# An antibody Fv against a fungal peptidylprolyl isomerase

The starting design is an antibody Fv modelled against a peptidylprolyl isomerase from Dothideomycetes, with both chains touching the target.

Target sequence: MGVEKQTINPGNGADKPKKGDDVTMEYTGYLFDSSAKDNKGKKFDSSVGRADFITKIGLGRVIKGWDEGILGNASQEGMSLGEKATLTISSDYGYGSRGFPGHIPPNSSLVFDVELKAINGKTA

Starting design: VH: QVELVQSGAEVKKPGESLKISCKGSGYSFTVNIIGWVRQAPGKGLEWMGIISVKASFTRYSPSFQGQVTISADKSISTAYLQWSSLKASDTAMYYCARSTSPTQPLLFPYWGQGTLVTVSS VL: DIALTQPASVSGSPGQSITISCTGTSSDVGDDMVVSWYQQHPGKAPKLMIYEDSIRASGVSNRFSGSKSGNTASLTISGLQAEDEADYYCSSDDFWDFTWVFGGGTKLTVL

Predicted complex (target, then binder):
């Protein structure tokens, strides 16, 4: 249970975000579906085609799977600048038993394709 | 581009009903939360409630619970604010605002032009 | 039960810097208060300037900056210009409770 990160394209390895940093992300989020290719079920959100998604990381301003997937935890490395990854997130690290009405059912696991595009305005 | 277009100004008498609208258009997002905000003449902003248009899920500010009805027609991306019986104290500017994503669902960068409601005898 | 307190007015001269404060209740505040700032010119809809305490919204001048320390958030406007004369509202939200609340607003006058 938690978040599992699979790197698709490595970043620069040197620049990693810290708790409280502004991170600029591009992402696409899917409901987890084991019968779908790459476990990617219904798409529920994407930043593609919108203004940059910028948030402070590690402060619970996003779901826990993002905080720990992007910053890393005891079990896995965080992302580095320019990295593209897939985050597979259990429901307790996502929207939990409440879900997000109309879009994310209760107790949903999630799959996100993410790219770390900037840390505090610094790009790769 | 994302736009919120509100229905036109209203002049009403106490006791009359009213339903005003907020129609969204432009880039499509998977989550649309519309917030309603009141501003009485010369006063500050007060949130009234929010609705997820797609889910018809509603949350009211405690001050407005039972005072108004927030609803939506998801087929036309429109949210509504309605009164069954207007009071003079309902005279105000009413704004709708829209969030862009379930990832930041209470971030409201997009605002309608406002609907002025005047309630007087 | 979150309340946000702002001064009723502030003033400054062209070229000066000014700061507008926004103080929340101290219970439950820690890192949990997430603050946005809105600018409203007379007769216009509010415009989002700052979110998540210090992140500038797209297209907002870097003369506007936000910060937070404890339960007090601050909006600082440097190099004041006549067009900065407006009402400024802080707001706070709680994603998990679907709550959204405004401060009382601060009228900025540029003299």
């Amino acid at each position: 249970m938690g978040v599992e990160k699979q790197t698709i394209n490595p970043g620069n390895g040197a620049d990693k975000p810290k708790k409280g940093d502004d991170v600029t992300m591009e992402y696409t989020g899917y409901l987890f579906d084991s019968s779908a290719k790459d476990n990617k079920g219904k798409k529920f959100d994407s930043s593609v085609g919108r203004a940059d998604f910028i948030t402070k990381i590690g402060l619970g301003r996003v779901i826990k799977g993002w905080d720990e997937g992007i910053l890393g935890n005891a079990s896995q490395e965080g992302m580095s600048l320019g990295e593209k990854a897939t985050l597979t997130i259990s429901s307790d690290y996502g929207y939990g038993s409440r879900g997000f009405p109309g879009h994310i059912p209760p107790n949903s696991s999630l799959v996100f394709d993410v790219e770390l595009k900037a840390i505090n305005g610094k790009t790769a | 581009q994302v736009e919120l277009v509100q229905s036109g100004a209203e002049v009403k008498k106490p006791g009359e009903s009213l339903k005003i609208s907020c129609k969204g258009s432009g880039y499509s997002f998977t989550v649309n939360i519309i917030g309603w905000v009141r501003q009485a003449p010369g006063k500050g902003l007060e949130w009234m409630g929010i609705i997820s248009v797609k889910a018809s899920f509603t949350r009211y500010s405690p001050s407005f619970q039972g005072q108004v009805t927030i609803s939506a027609d998801k087929s036309i991306s429109t949210a509504y604010l309605q009164w069954s019986s207007l009071k003079a104290s309902d005279t105000a500017m009413y704004y709708c605002a829209r969030s862009t994503s379930p990832t930041q669902p209470l971030l409201f960068p997009y605002w309608g032009q406002g609907t002025l409601v005047t309630v007087s005898s | 039960d979150i309340a946000l307190t702002q001064p009723a007015s502030v003033s400054g001269s062209p070229g000066q810097s000014i700061t507008i404060s926004c103080t929340g209740t101290s219970s439950d505040v820690g890192d949990d208060m997430v603050v946005s700032w809105y600018q409203q010119h007379p007769g216009k809809a509010p415009k989002l300037m700052i979110y998540e305490d210090s992140i500038r919204a797209s297209g907002v001048s870097n003369r506007f900056s936000g910060s937070k320390s404890g339960n007090t958030a601050s909006l600082t406007i440097s190099g004041l210009q006549a067009e900065d004369e407006a009402d400024y509202y802080c707001s706070s939200d709680d994603f998990w409770d679907f709550t959204w609340v405004f401060g009382g607003g601060t009228k900025l006058t540029v003299l």

Binder residues carry H: or L: for the heavy or light chain and are numbered sequentially along each. Target residues have no prefix.

CDR-H3 sits among Y27, D45, F53, Y95 and F100. CDR-H1 and CDR-H2 meet the loop from F100 to H103. CDR-L2 lies along strand residues I54 to K56 and reaches R61, while CDR-L3 touches Y95, R98 and F100.

All structures and outcomes here come from computational prediction of the interface, not from measurement. Each trial mutates the parent sequence, the best design so far, and its mutations are kept only if they improve on it.

## CDR-L2 and the tip of CDR-H3

Trial 1. When H:A55S and L:E52Q are introduced, the predicted complex is tighter. L:Q52 gives up the salt bridge to R61, keeps the hydrogen bonds to T55 and the K56 backbone, and adds packing on K56. H:S55 only grazes P101, where alanine packed. Neither mutation can be credited alone, and both enter the parent sequence.

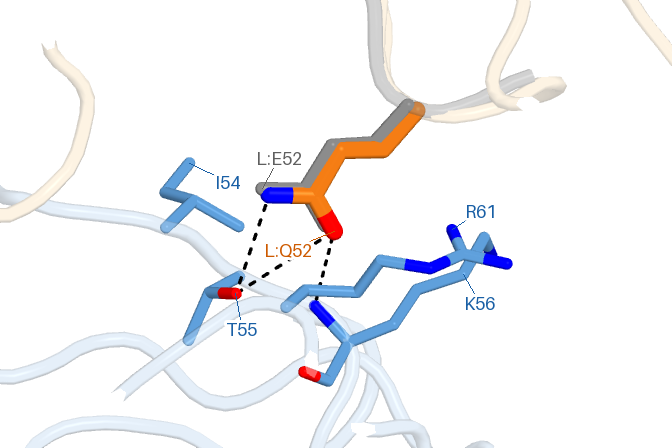
L:E52Q beside I54, T55, K56 and R61, with the old side chain gray, the new one orange and target residues blue. The close-ups each come from a single predicted structure, whose polar contacts are dashed; the text follows the consensus of the predictions, so the two can differ.

Trial 2. In the H:T103V and L:I55H variant, predicted recognition is far poorer. Valine lacks the hydroxyl that bonded to Y27. L:H55 bonds to D22 but leaves T55 and K56. Hydrogen bonds from H:Q104 and L:Y51 to the I54 backbone also disappear, suggesting a loosened hold on the strand.

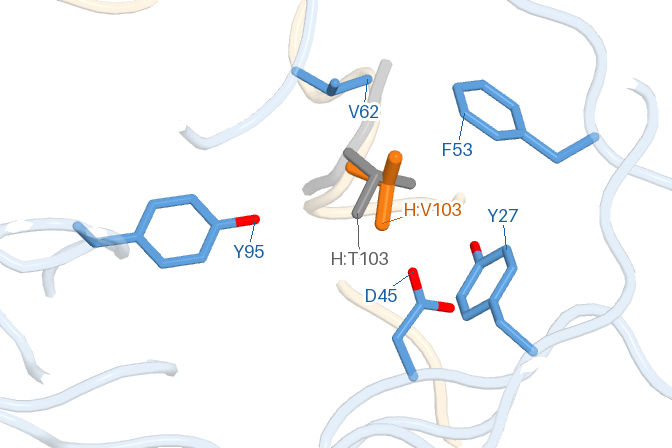
H:T103V among Y27, D45, F53, V62 and Y95.

Trial 3. If H:S55K and L:D32I go ahead, the parent sequence remains the better predicted binder. The lysine settles against G102, but isoleucine cannot make the salt bridge that L:D32 forms with R61 in the parent. H:Q104 also loses its bond to I54.

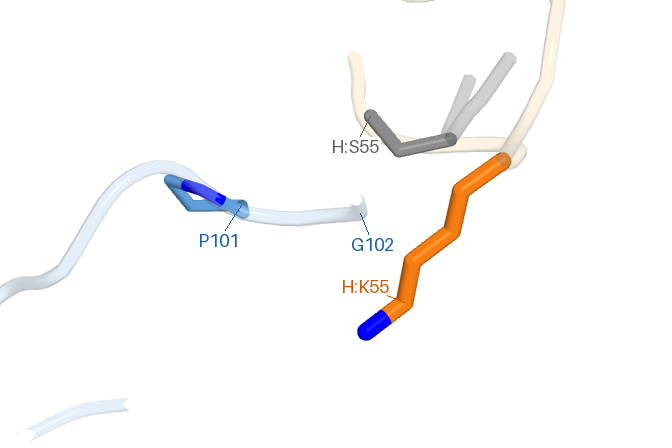
H:S55K beside P101 and G102.

## CDR-H2 and the rim of the site

Trial 4. When H:K54H and L:S54Q are introduced, the modelled complex is much weaker. Histidine removes a positive charge near K42 but forfeits the lysine's packing on H103. L:Q54 rests on K56 without serine's hydrogen bond. Packing on F100, D45 and F53 also thins, so any relief of repulsion seems outweighed.

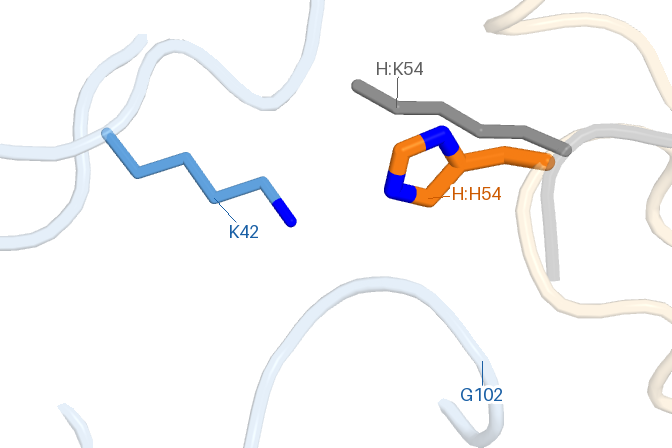
H:K54H near K42 and G102, with the old binder laid onto the new pose.

## CDR-H3 at Y27 and D45

Trial 5. In the H:S101I and L:I55N variant, predicted recognition is far poorer. H:S101 bonded to Y27 and D45, and L:I55 packed across D22 and I54 to K56. The variant cannot be placed reliably on the target, so its new contacts are unknown.

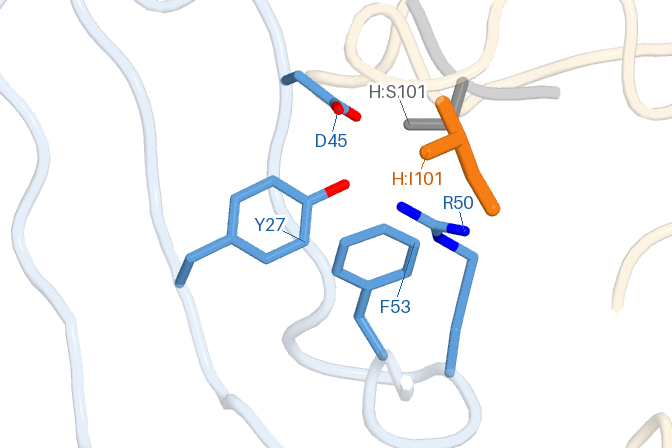
H:S101I with Y27, D45, R50 and F53.

Trial 6. If H:S101H, L:V34D and L:F95V go ahead, the parent sequence is expected to bind far better than the variant. Histidine packs against Y27 and F53 in place of serine's hydrogen bonds, and H:T103 comes off F53, which suggests crowding. L:V95 loses a faint touch on Y95. A new salt bridge from L:D34 to R61 does not rescue the combination.

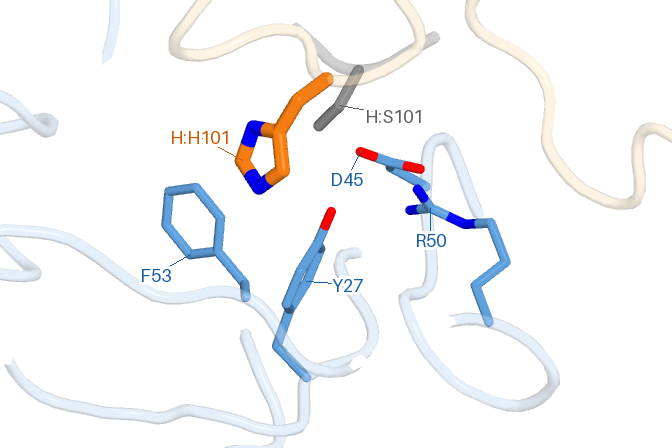
H:S101H with Y27, D45, R50 and F53.

## Around F100

Trial 7. When H:V31G and L:F98I are introduced, predicted binding is about the same. Both positions release F100, and glycine only brushes H103, although H:P102 now packs there. These particular contacts with F100 appear dispensable.

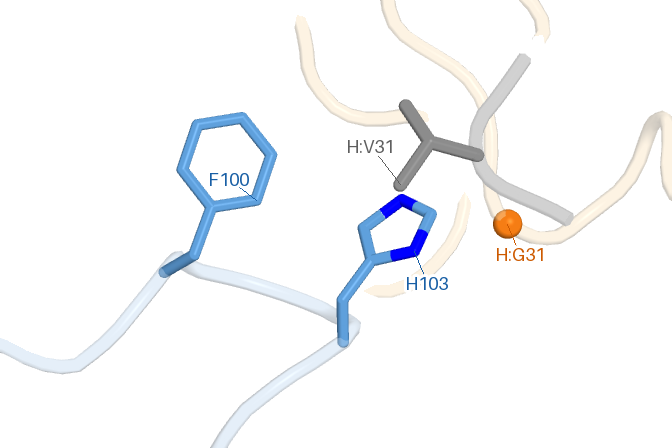
H:V31G beside F100 and H103.

## The aromatic pocket

Trial 8. In the H:T100Y, H:T103V and L:Q52D variant, predicted recognition is far poorer. Tyrosine lies more fully against R50, and aspartate forms a salt bridge with R61. However, valine again loses the bond to Y27, and H:Q104 its bond to I54. Those losses recall trial 2, though neither trial isolates valine.

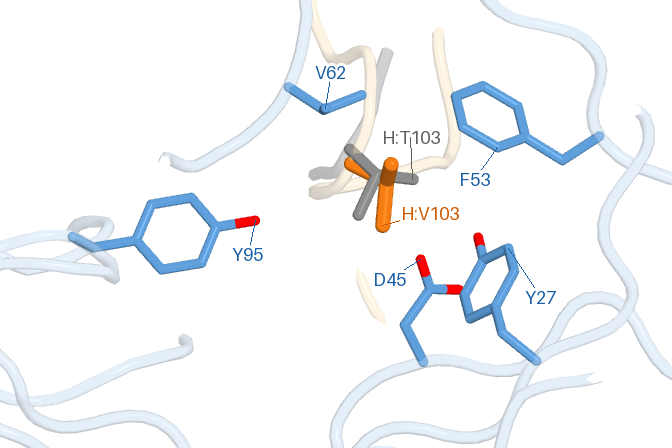
H:T103V among Y27, D45, F53, V62 and Y95.

Trial 9. If H:T30N and H:T103W go ahead, the parent sequence stays the better predicted binder. Tryptophan keeps a hydrogen bond to Y27 and reaches W66 and F112. Yet H:S101 loses its bond to Y27 and H:P102 its backbone bond to Y95, perhaps because the large ring displaces the loop. H:N30 retains little of threonine's contact with D45.

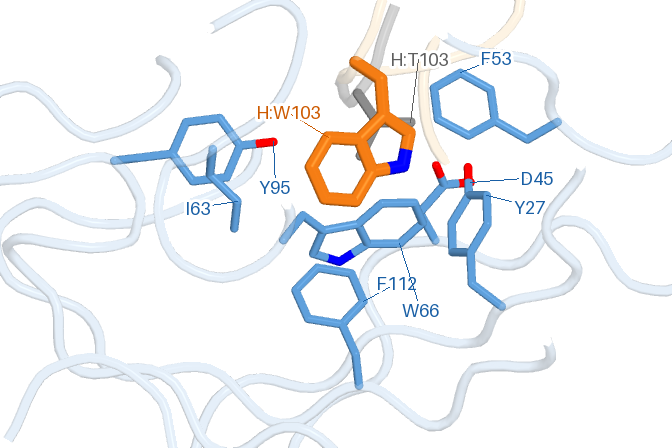
H:T103W among Y27, F53, W66, Y95 and F112.

Trial 10. When H:T103L and L:Q52E are introduced, the predicted complex is tighter. Leucine gives up the bond to Y27 but packs against Y27, F53, I63, W66 and F112, while its neighbours keep their hydrogen bonds. It plausibly fills a hydrophobic pocket too deep for valine and too tight for tryptophan. L:E52 restores the starting residue, still bonded to T55 and the K56 backbone. Both mutations are carried forward.

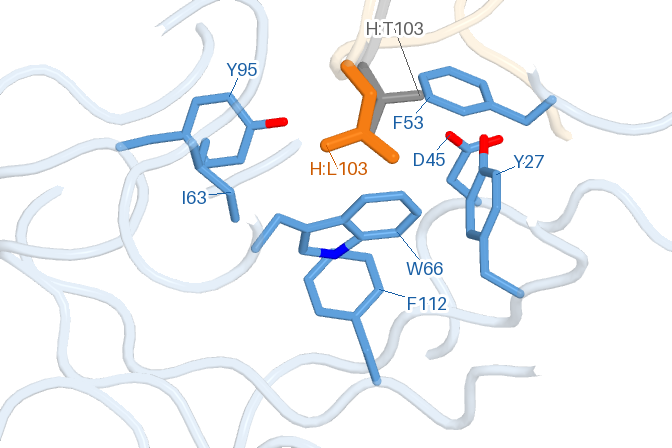
H:T103L among Y27, F53, I63, W66 and F112.

## The light chain near R61 and Y95

Trial 11. In the H:S55A and L:F95Q variant, predicted recognition is intact but no better. Alanine regains packing on P101, while glutamine exchanges packing on Y95 for a hydrogen bond to the R61 backbone. The parent sequence stands.

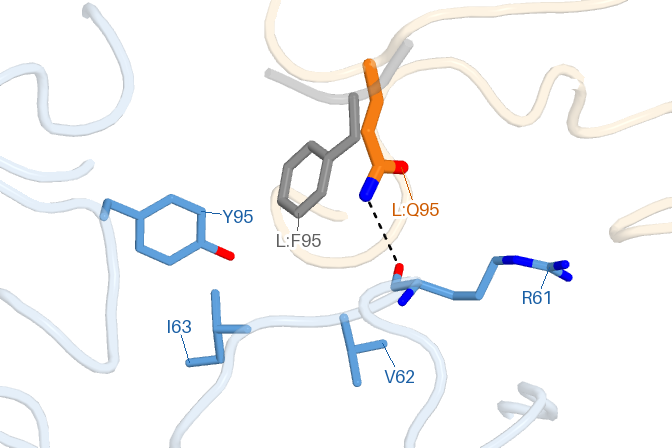
L:F95Q beside R61, V62, I63 and Y95.

Trial 12. If L:E52K and L:F95L go ahead, the parent sequence is by far the better predicted binder. L:E52 held T55, K56 and R61, and L:F95 lay against Y95. Lysine beside K56 and R61 could be repelled, but no trustworthy pose emerges to check this.

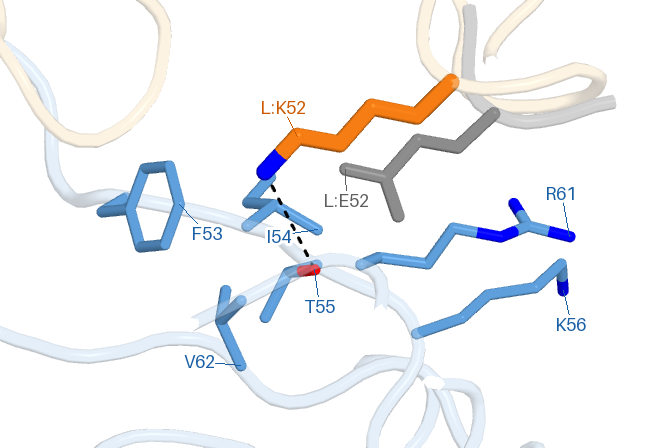
L:E52K with I54, T55, K56 and R61.

## CDR-H3 in and around the pocket

Trial 13. When H:S101R and H:L103F are introduced, the modelled complex is much weaker. Phenylalanine still occupies the pocket, touching V62 instead of I63. Arginine leans on F53 without serine's bonds to Y27 and D45, and both H:P102 and H:Q104 lose packing. The added bulk may be more than this loop can accommodate.

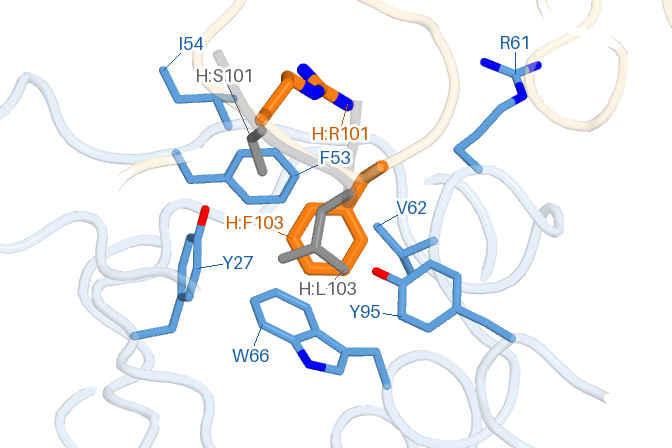
H:L103F and H:S101R among Y27, F53, V62, W66 and Y95.

Trial 14. In the H:L103M, L:Y51L and L:W96L variant, predicted recognition is far poorer. Methionine packs much as leucine did, and L:L96 keeps the backbone bond to R98. The cost may lie elsewhere: replacing framework residue L:Y51 removes a bond to the I54 backbone, and H:P102 and L:F95 both stop packing on Y95.

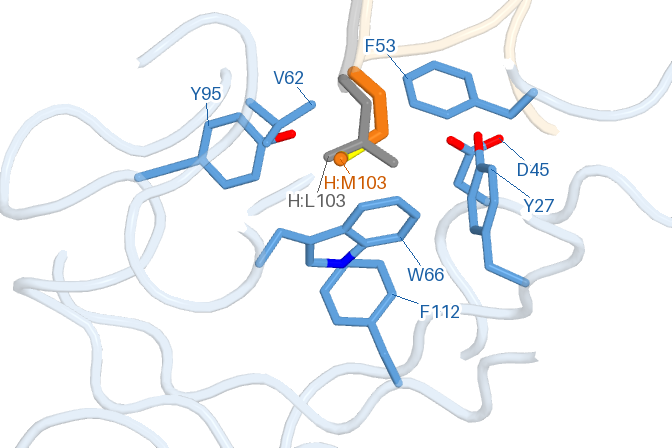
H:L103M among Y27, F53, V62, W66 and F112.

Trial 15. If H:F57W and H:P102H go ahead, the parent sequence is roughly matched in predicted binding. Tryptophan covers P101 as phenylalanine did. Histidine adds hydrogen bonds to D45 and the F44 backbone, but H:S101 loses its own bond to D45. Gains and losses seem to cancel, and neither mutation is kept.

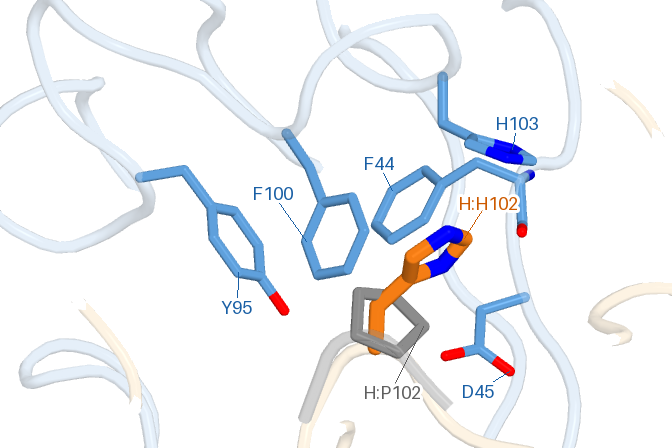
H:P102H among F44, D45, Y95, F100 and H103.

## The P101 loop and the I54 strand

Trial 16. When H:S52I, H:S55A and H:L106M are introduced, the predicted complex is tighter. Isoleucine trades serine's hydrogen bond to H103 for packing on F100 and P101, alanine closes onto P101, and H:K54 gains a bond to the G102 backbone. Nonpolar side chains plausibly suit these phenylalanine and proline rings. H:106 makes no lasting target contact before or after, so contacts cannot explain its part. All three mutations are kept.

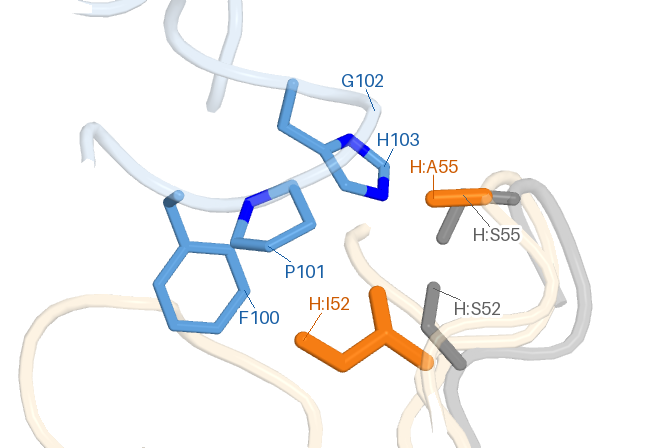
H:S52I and H:S55A beside F100, P101, G102 and H103.

Trial 17. In the H:Q104W and L:S54Y variant, predicted recognition is far poorer. Tryptophan spreads over F53 to T55 but lacks glutamine's bond to the I54 backbone, and L:Y51 loses its bond there too. L:Y54 bonds to D22 instead of K56. Extra packing apparently cannot replace the polar anchors on this strand.

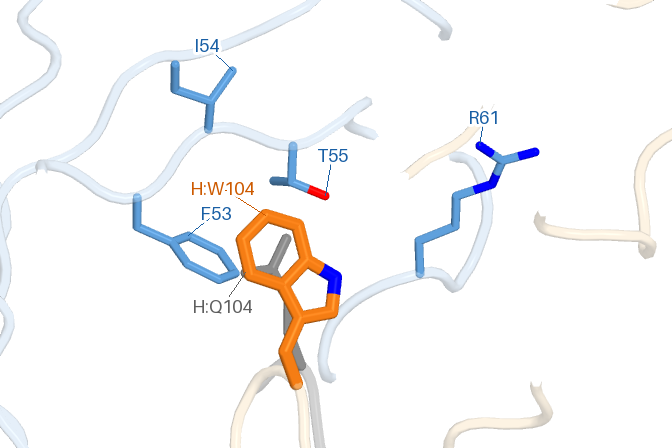
H:Q104W beside F53, I54, T55 and R61.

## The interface as a whole

The best design comes from trial 16 and is predicted to bind far better than the start. It differs by H:S52I, H:T103L and H:L106M, since H:55 and L:52 have returned to their starting residues.

Final design: VH: QVELVQSGAEVKKPGESLKISCKGSGYSFTVNIIGWVRQAPGKGLEWMGIIIVKASFTRYSPSFQGQVTISADKSISTAYLQWSSLKASDTAMYYCARSTSPLQPMLFPYWGQGTLVTVSS VL: DIALTQPASVSGSPGQSITISCTGTSSDVGDDMVVSWYQQHPGKAPKLMIYEDSIRASGVSNRFSGSKSGNTASLTISGLQAEDEADYYCSSDDFWDFTWVFGGGTKLTVL

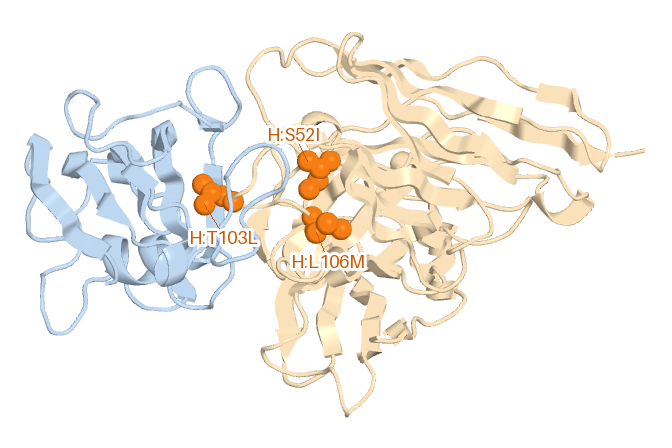
The final complex, with the target pale blue, the binder pale orange and side chains that differ from the start as orange spheres.

Because mutations are tested in groups, preferences at single positions are inferences. The predictions favor a medium-sized hydrophobic residue at H:103, with leucine filling the pocket of Y27, F53, I63, W66 and F112. Variants with valine, tryptophan, phenylalanine or methionine there all fall behind their parents. Beside it they favor a small hydrogen-bonding serine at H:101, facing Y27 and D45.

Along the strand, the predictions favor H:Q104 and L:Y51 bonded to the I54 backbone, glutamate or glutamine at L:52, serine at L:54 and isoleucine at L:55. Against F100 and P101 they favor nonpolar packing from H:I52 with a small residue at H:55, while H:31, H:57, H:102 and L:98 tolerate some change.

They disfavor bulk at H:101, a positive charge at L:52, and new packing or salt bridges that come at the expense of the hydrogen bonds to the I54 backbone.